# Binding the strands and loops of a MoaD family protein

The binder covers a stretch of strands and adjoining loops on a MoaD family protein from Methanoplanus, where exposed hydrophobic side chains lie among charged ones. The binder itself is a miniprotein of 70 residues.

Target sequence: MKVEFQAFARYKDVFGPGGEVSLPDGTTIKGALLIFAEEKKSRETLFDGDEIRDDVLIMLNRQRVDAESADGIIPEDGDKIIIYPPVSGG

Starting binder: EKIKLLEELTITKEEFEKLINKLENEPDSEVEVEEIDDDQYVYTYTDSNGNAYTILVVEDGDKVRVEILQ

Backbone model:
Amino acid sequence: MKVEFQAFARYKDVFGPGGEVSLPDGTTIKGALLIFAEEKKSRETLFDGDEIRDDVLIMLNRQRVDAESADGIIPEDGDKIIIYPPVSGG
Amino acid sequence: EKIKLLEELTITKEEFEKLINKLENEPDSEVEVEEIDDDQYVYTYTDSNGNAYTILVVEDGDKVRVEILQ
Repeated sequence: MKVEFQAFARYKDVFGPGGEVSLPDGTTIKGALLIFAEEKKSRETLFDGDEIRDDVLIMLNRQRVDAESADGIIPEDGDKIIIYPPVSGG
Repeated sequence: EKIKLLEELTITKEEFEKLINKLENEPDSEVEVEEIDDDQYVYTYTDSNGNAYTILVVEDGDKVRVEILQ
């Protein structure tokens, strides 16, 4: 399947604005993020070990996805997976 | 630190504009916006104490779905 990966704010500096990515059928949101991060050799930007960092904001199309739920959700062909970084407060 | 959903609202565009205007008028605070799509936005808000919030906004007709996250 093909999905559109979009990165915003300071994630654009690491990933670029994003683009279309081909995924194996049945790949979860978590699996997709791992593929994106490994392709850019920046796994640690999104992952702490095998877990998505708890400050990564994830959207599937117009809906927010909790990081804990990301391994249970499989995107469809043409879906948008959007990542947004935490706000720098101080 | 895990992202926490503080509040989820479905409000009018006018009510949303009042919310943002209130935040922008707070002394020593900062509000920024980034457009994700034509009717999908992320606002970022930092209050005077340095607390940071992310506000997800999805427009749906004359209503706006808002999630306030920290």

The target's hydrophobic surface comprises L57, M59, I82 and Y84 on strands, with F8 and V87 in loops. Its charged groups include the acidic D54, D55 and E68 and the basic K12, R62, R64 and K80. The binder meets them with its N-terminal loop and strands 2 to 5.

Every structure here, and every gain, loss or tie in binding, is computed rather than measured. Each round edits the best design so far, initially the starting binder.

## The N-terminal loop and strand 4

Round 1 combines K2N, D39W and Y53W. In the binder's loops, K2 rests against target D54 and forms a salt bridge with target E68, while D39 pairs with target R62. Y53, on strand 4, grazes target V87. Given these edits, the variant is expected to fall far short of the starting design in binding. It cannot be placed reliably on the target. Lost charge pairs could be responsible, but so could the added bulk.

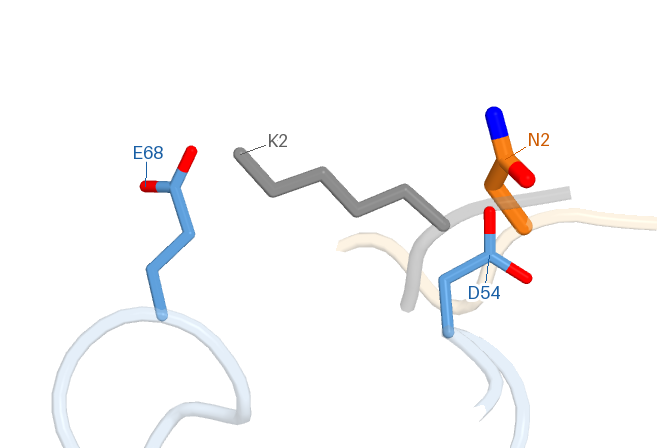
K2N beside target D54 and E68, with the old side chain gray, the new one orange and target residues blue. Each close-up shows one of several predicted models, with close polar atoms joined by dashes; the text counts only contacts that most of the models share.

Round 2 makes K2V alone, again replacing the lysine that reaches target D54 and E68. Predicted binding is much lower, and no dependable pose emerges. Neither valine nor asparagine offers lysine's reach or positive charge, which suggests that these features matter beside this acidic patch.

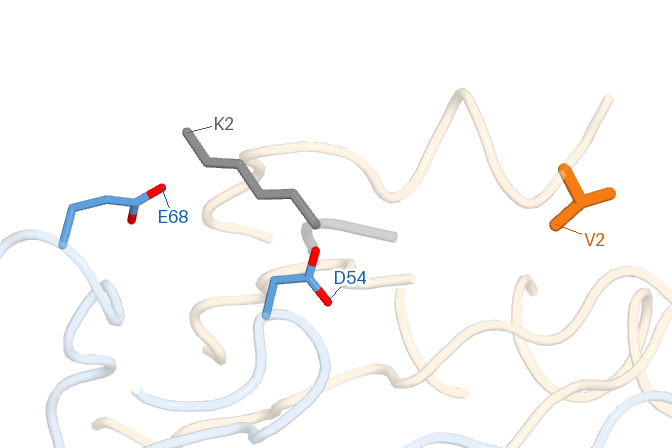
K2V, laid onto the earlier design's pose, with target D54 and E68.

Round 3 pairs D39W with T54V. Binder D39 forms the salt bridge to target R62, and T54 on strand 4 lightly brushes target L57 and V87. The modelled complex binds far less tightly than the best design so far. Its geometry is uncertain. Tryptophan at 39 is shared with round 1, making it a suspect, but neither round isolates it.

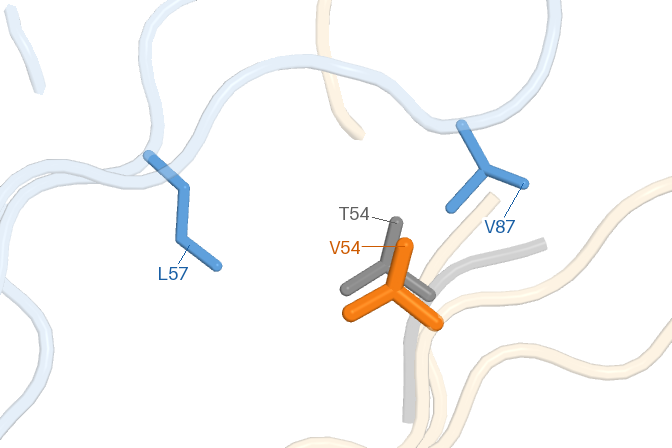
T54V with target L57 and V87.

## The sheet against target F8, Y84 and R62

Round 4 brings E34V, Y53F and V58A. Binder E34, on strand 2, lies against target F8 and Y84, hydrogen bonds to Y84 and the A9 backbone, and pairs with K12. On binder strand 4, Y53 skims target V87 and V58 contacts target R62. This variant's predicted binding is much weaker than that of the best design so far. V34 keeps only target F8, F53 has no lasting contact, and A58 hardly reaches R62. Binder R65 also loses its bond to the R62 backbone, and L69 leaves target L57. Stripping polar bonds and packing together probably loosens the sheet's hold.

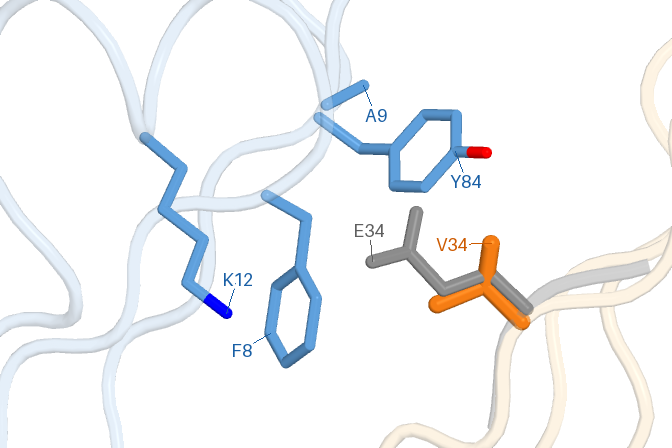
E34V among target F8, A9, K12 and Y84.

Round 5 tests E1S, I11L and Q40A. The backbone of binder E1 hydrogen bonds to target D54, while I11 on strand 1 has no regular target partner. Q40, on strand 3, bonds to the backbone of target N61 and leans on R62. The computed interaction keeps about the strength of the best design so far, and the edits are not retained. S1 only brushes target D54 and D55, and L11 and A40 make no persistent contact. Binder E34 loses its bond to target A9, and L56 its contact with target L57. Gains may offset these losses: binder D37 settles against target K80, and the D38 backbone bonds to target R62.

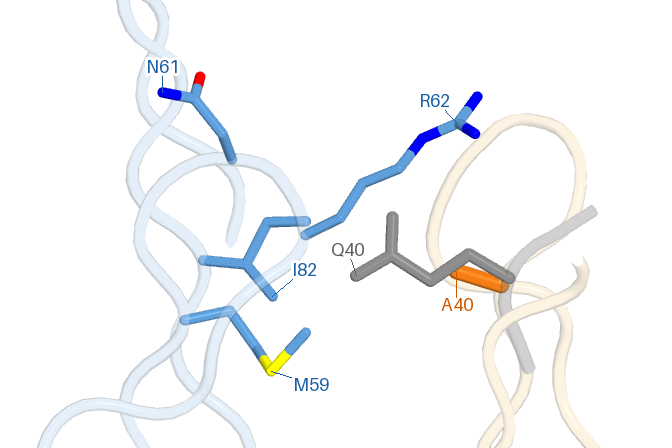
Q40A with target M59, N61, R62 and I82.

Round 6 joins E34D to T44K. It shortens the glutamate that contacts target F8, A9, K12 and Y84, and replaces a strand 3 threonine lying on target Y84 and V87. In this variant, predicted recognition of the target is far poorer. The binder shifts, leaving D34 without a stable partner and K44 against V87. Keeping the negative charge at 34 may be of little use without the reach, though a lysine on hydrophobic surface could equally explain the loss.

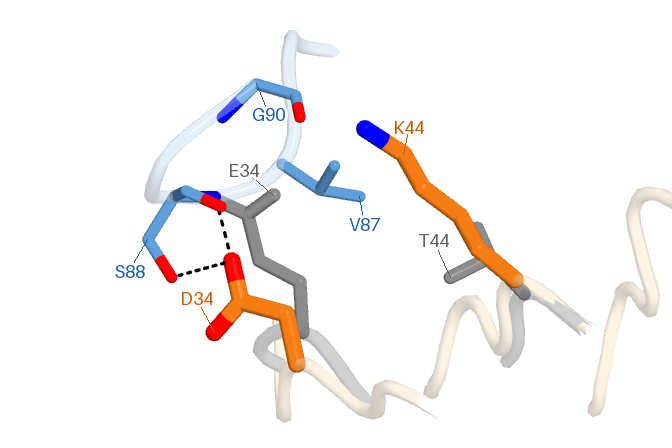
E34D and T44K, with the old binder laid onto the new pose, near target V87, S88 and G90.

## Around target L57 and the charged rim

Round 7 makes I3Y in the N-terminal loop. Binder I3 shares a backbone hydrogen bond with target D54 and nestles against D55 and L57. Given I3Y, the variant is expected to bind far more weakly than the best design so far. No trustworthy arrangement is found, perhaps because the aromatic ring is too large to fit while the backbones stay paired.

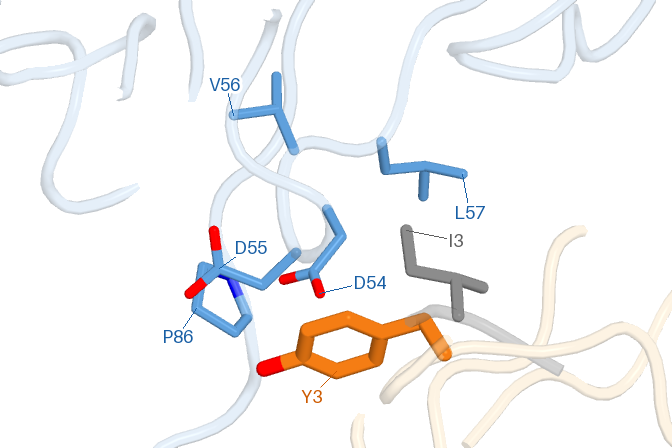
I3Y, laid onto the earlier design's pose, with target D54, D55, V56, L57 and P86.

Round 8 turns two acids into amides with E34N and E67Q. Binder E34 pairs with target K12 beside F8 and Y84, and E67 on strand 5 pairs with target R64. For these edits, computed binding is much lower. The binder's placement is unresolved. Amides can hydrogen bond but cannot form salt bridges, so lost charge pairing is plausible, although the shorter side chain at 34 may also matter.

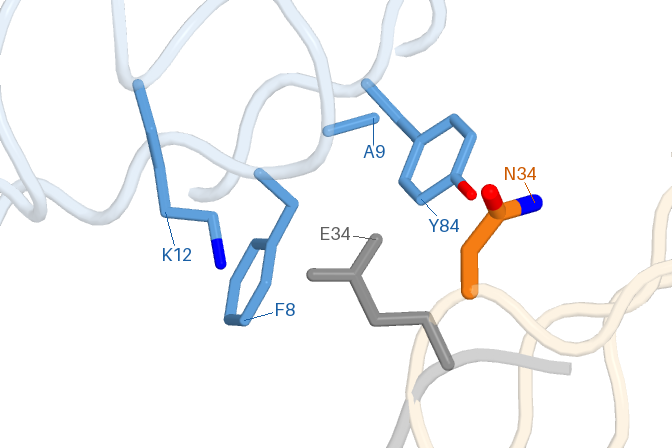
E34N, laid onto the earlier design's pose, with target F8, A9, K12 and Y84.

Round 9 makes T54D, at the strand 4 position that just reaches target L57 and V87. The resulting complex is predicted to bind far less tightly than the best design so far. There is no reliable pose to inspect. A likely cost is taking water away from a carboxylate between hydrophobic side chains: even a position with little contact can restrict the chemistry allowed there.

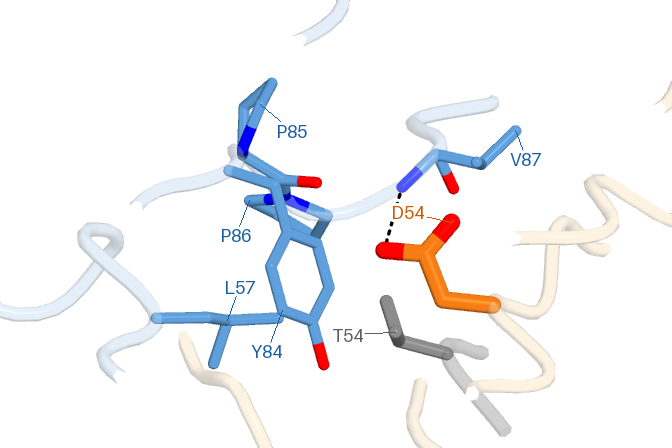
T54D with target L57, Y84, P85, P86 and V87.

Round 10 combines Q40L, V42Q and Y53V. On binder strand 3, Q40 engages target N61 and R62, and V42 sits on target Y84. Binder Y53 lies at the fringe of target V87. Modelled binding is much weaker than that of the best design so far. The variant finds no well-defined position. A polar glutamine may suit the Y84 ring poorly, but its effect cannot be separated from the other edits.

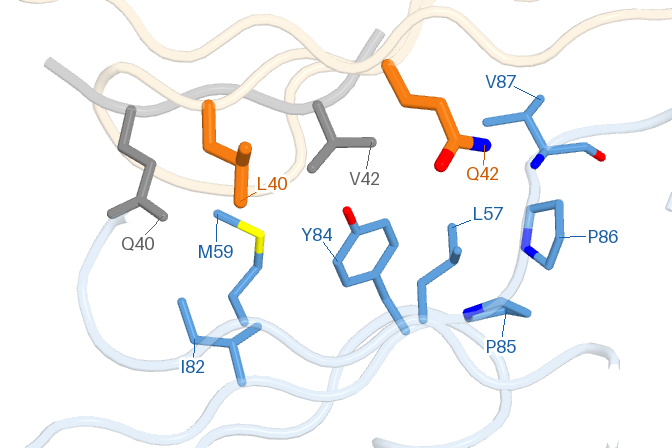
Q40L and V42Q with target residues including L57, M59, I82, Y84 and V87.

Round 11 tests E1W and D37T. Binder E1 bonds through its backbone to target D54, and D37 on strand 2 forms a salt bridge with target K80. The predicted interaction loses strength against the best design so far. W1 only skims D54 and D55, and T37 scarcely meets K80. The edits appear to give up polar bonds with little packing in return.

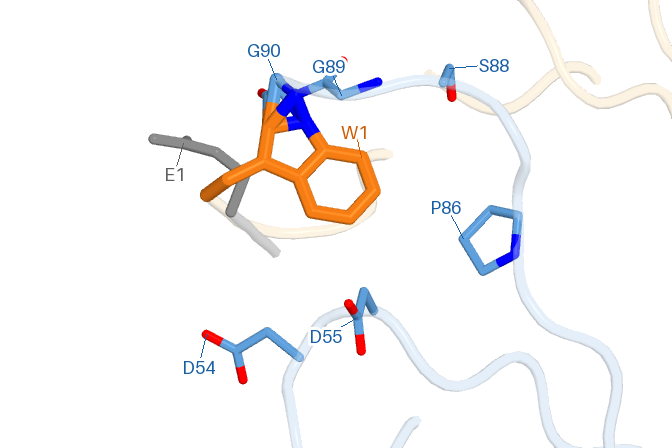
E1W with target D54, D55, P86, S88, G89 and G90.

## The target's aromatic patch and C-terminal tail

Round 12 pairs E34T with T46I. Binder E34 holds its network with target F8, A9, K12 and Y84, while T46 on strand 3 grazes target V87. In this variant, predicted recognition is better, and it becomes the best design so far. T34 still lies against F8 and Y84 and hydrogen bonds to Y84, though the links to A9 and K12 go. I46 covers target V87 and G89, while binder L69 slips off target L57.

The K12 salt bridge thus seems dispensable here. Threonine may preserve the useful part of glutamate's role while isoleucine adds hydrophobic contact, but neither edit is tested alone.

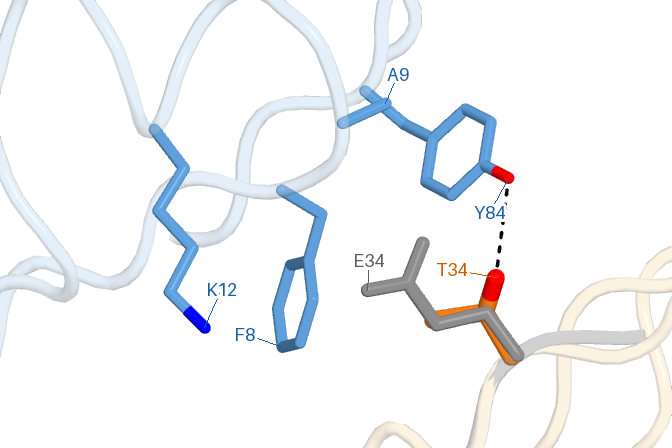
E34T with target F8, A9, K12 and Y84.

## The binder's termini and neighboring sheet

Round 13 makes I3L on the design now carrying T34 and I46. Binder I3 contacts target D55 and L57 and pairs with the D54 backbone. Given I3L, the variant is expected to fall short of the best design so far in binding. L3 keeps those contacts, but binder E1 and K2 lose their backbone bonds to D54, and K2 loses its salt bridge with target E68. Moving the side chain's branch point apparently disturbs the neighbors in this setting.

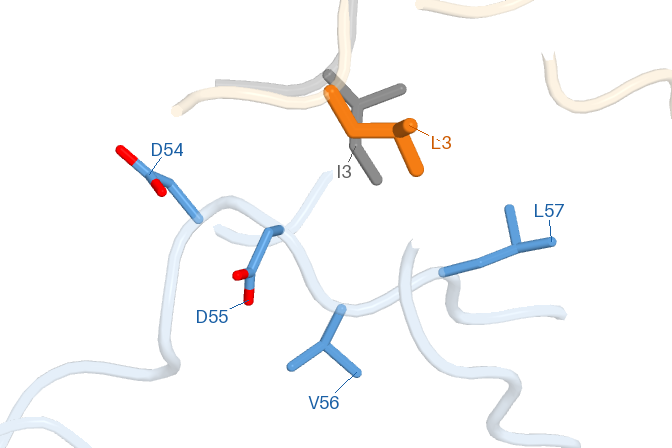
I3L with target D54, D55, V56 and L57.

Round 14 tests E1S alone, replacing the glutamate whose backbone bonds to target D54. For E1S, predicted binding is higher, and the edit is carried forward. S1 hydrogen bonds to the D54 backbone and uses its own backbone to reach target E68, although binder K2 gives up a backbone bond to D54. Removing a negative charge beside an acidic patch probably helps. The same edit was part of the tie in round 5, with different residues around it.

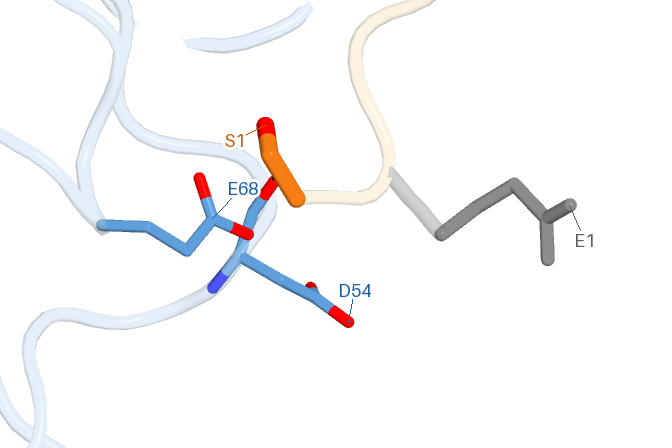
E1S, with the old binder laid onto the new pose, beside target D54 and E68.

Round 15 combines K2N and T34I. Binder K2 now rests on target D54, with their backbones hydrogen bonded, and T34 contacts target F8 and Y84. The modelled complex binds far less tightly than the best design so far. N2 retains the D54 contacts and adds a hydrogen bond, whereas I34 touches only F8. Like valine in round 4, isoleucine cannot supply the side-chain bond to Y84. That may explain the drop, but losing lysine's charge is also a candidate.

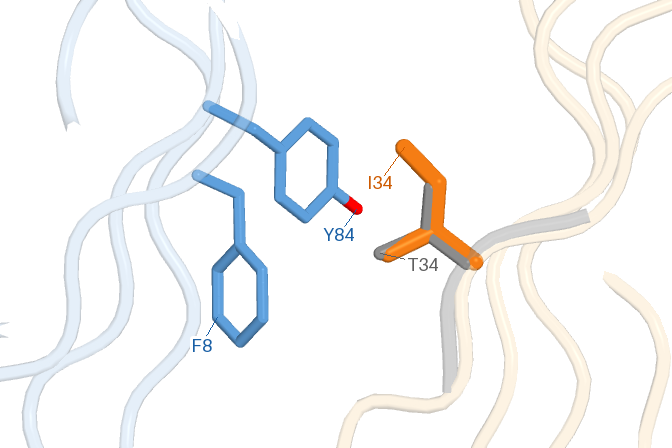
T34I with target F8 and Y84.

Round 16 makes L69A on strand 5, where the leucine currently lies against target L57 and R64. This variant's computed binding is much weaker than that of the best design so far. No convincing pose remains. Alanine is probably too small to cover this surface, or to support the binder's own sheet.

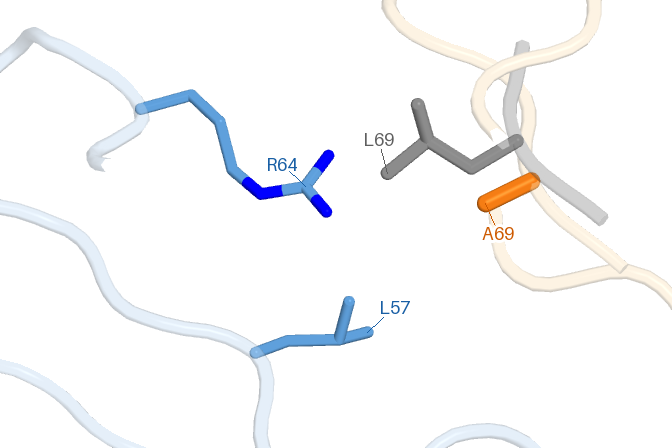
L69A with target L57 and R64.

## Strand 3 and the binder's loops

Round 17 brings together I3L, D39G and Q40M. Binder I3 sits against target D55 and L57, D39 pairs with target R62, and Q40 contacts R62 and the target's N61 backbone. The predicted interaction gains strength over the best design so far, and all three edits are kept. L3 holds the same packing and makes a backbone bond with target D54. G39 hardly meets R62, and M40 trades the N61 bond for contact with target M59 while staying on R62. Binder I36 gains packing with target Y84, D37 with target K80, and the D38 backbone bonds to R62, though binder L56 leaves target L57.

Methionine may suit the hydrophobic surface while glycine lets the loop adjust. Since I3L alone lowers predicted binding in round 13, it may either depend on its context or be a cost that the other edits outweigh.

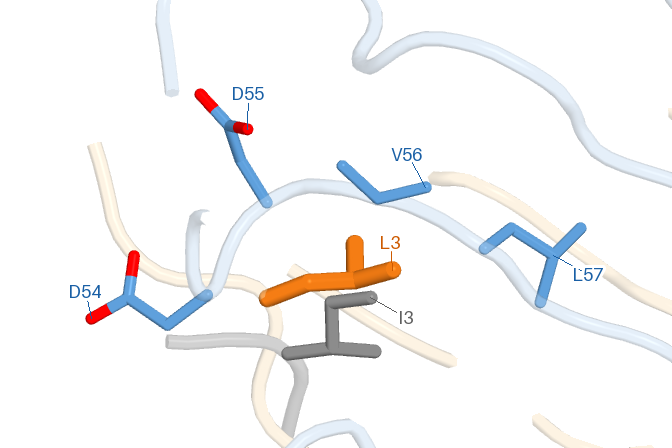
I3L beside target D54, D55, V56 and L57.

Round 18 makes T44S, removing a methyl group from the strand 3 residue on target V87. In this variant, predicted recognition is essentially intact, and the design keeps T44. Serine still contacts V87, suggesting that the methyl group contributes little.

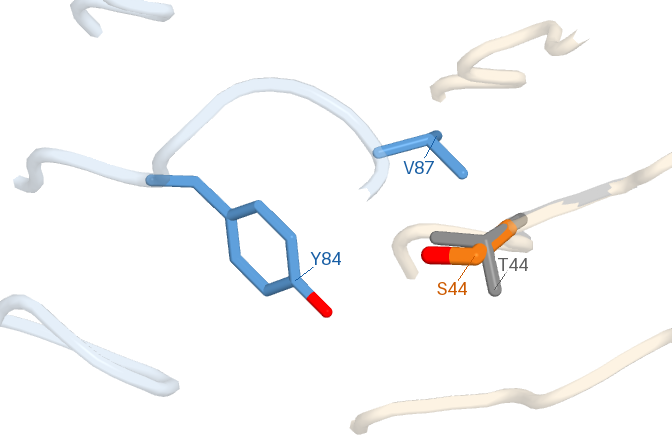
T44S with target Y84 and V87.

## The whole interface

The best design overall comes from round 17 and carries E1S, I3L, E34T, D39G, Q40M and T46I. It is predicted to bind far better than the start, with a confidently modelled interface.

Final binder: SKLKLLEELTITKEEFEKLINKLENEPDSEVEVTEIDDGMYVYTYIDSNGNAYTILVVEDGDKVRVEILQ

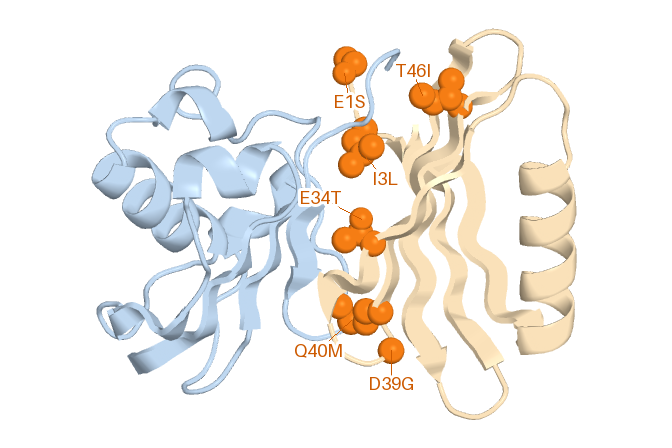
The final complex, with the target pale blue, the binder pale orange and side chains that differ from the start as orange spheres.

The predictions favor a largely hydrophobic sheet face: binder I36 on target F8, I82 and Y84, V42 on Y84, M40 and L56 on target M59, and I46 and A52 on target V87. Binder position 34 does best with a side chain that both packs and hydrogen bonds to Y84, as threonine does. A small threonine or serine suits 44, while 69 needs more bulk than alanine beside target R64.

At the rim, they favor binder D37 paired with target K80 and E67 with target R64, with binder D38, E59 and R65 holding target R62 through hydrogen bonds involving backbone atoms. Near target D54 and D55, the preferred binder loop has a small polar residue at 1, lysine at 2 and an aliphatic side chain at 3.

Single edits argue against valine at binder position 2, tyrosine at 3, aspartate at 54 and alanine at 69. Combined edits warn, less decisively, against tryptophan at 39, glutamine at 42, lysine at 44 and any residue at 34 that lets go of target Y84.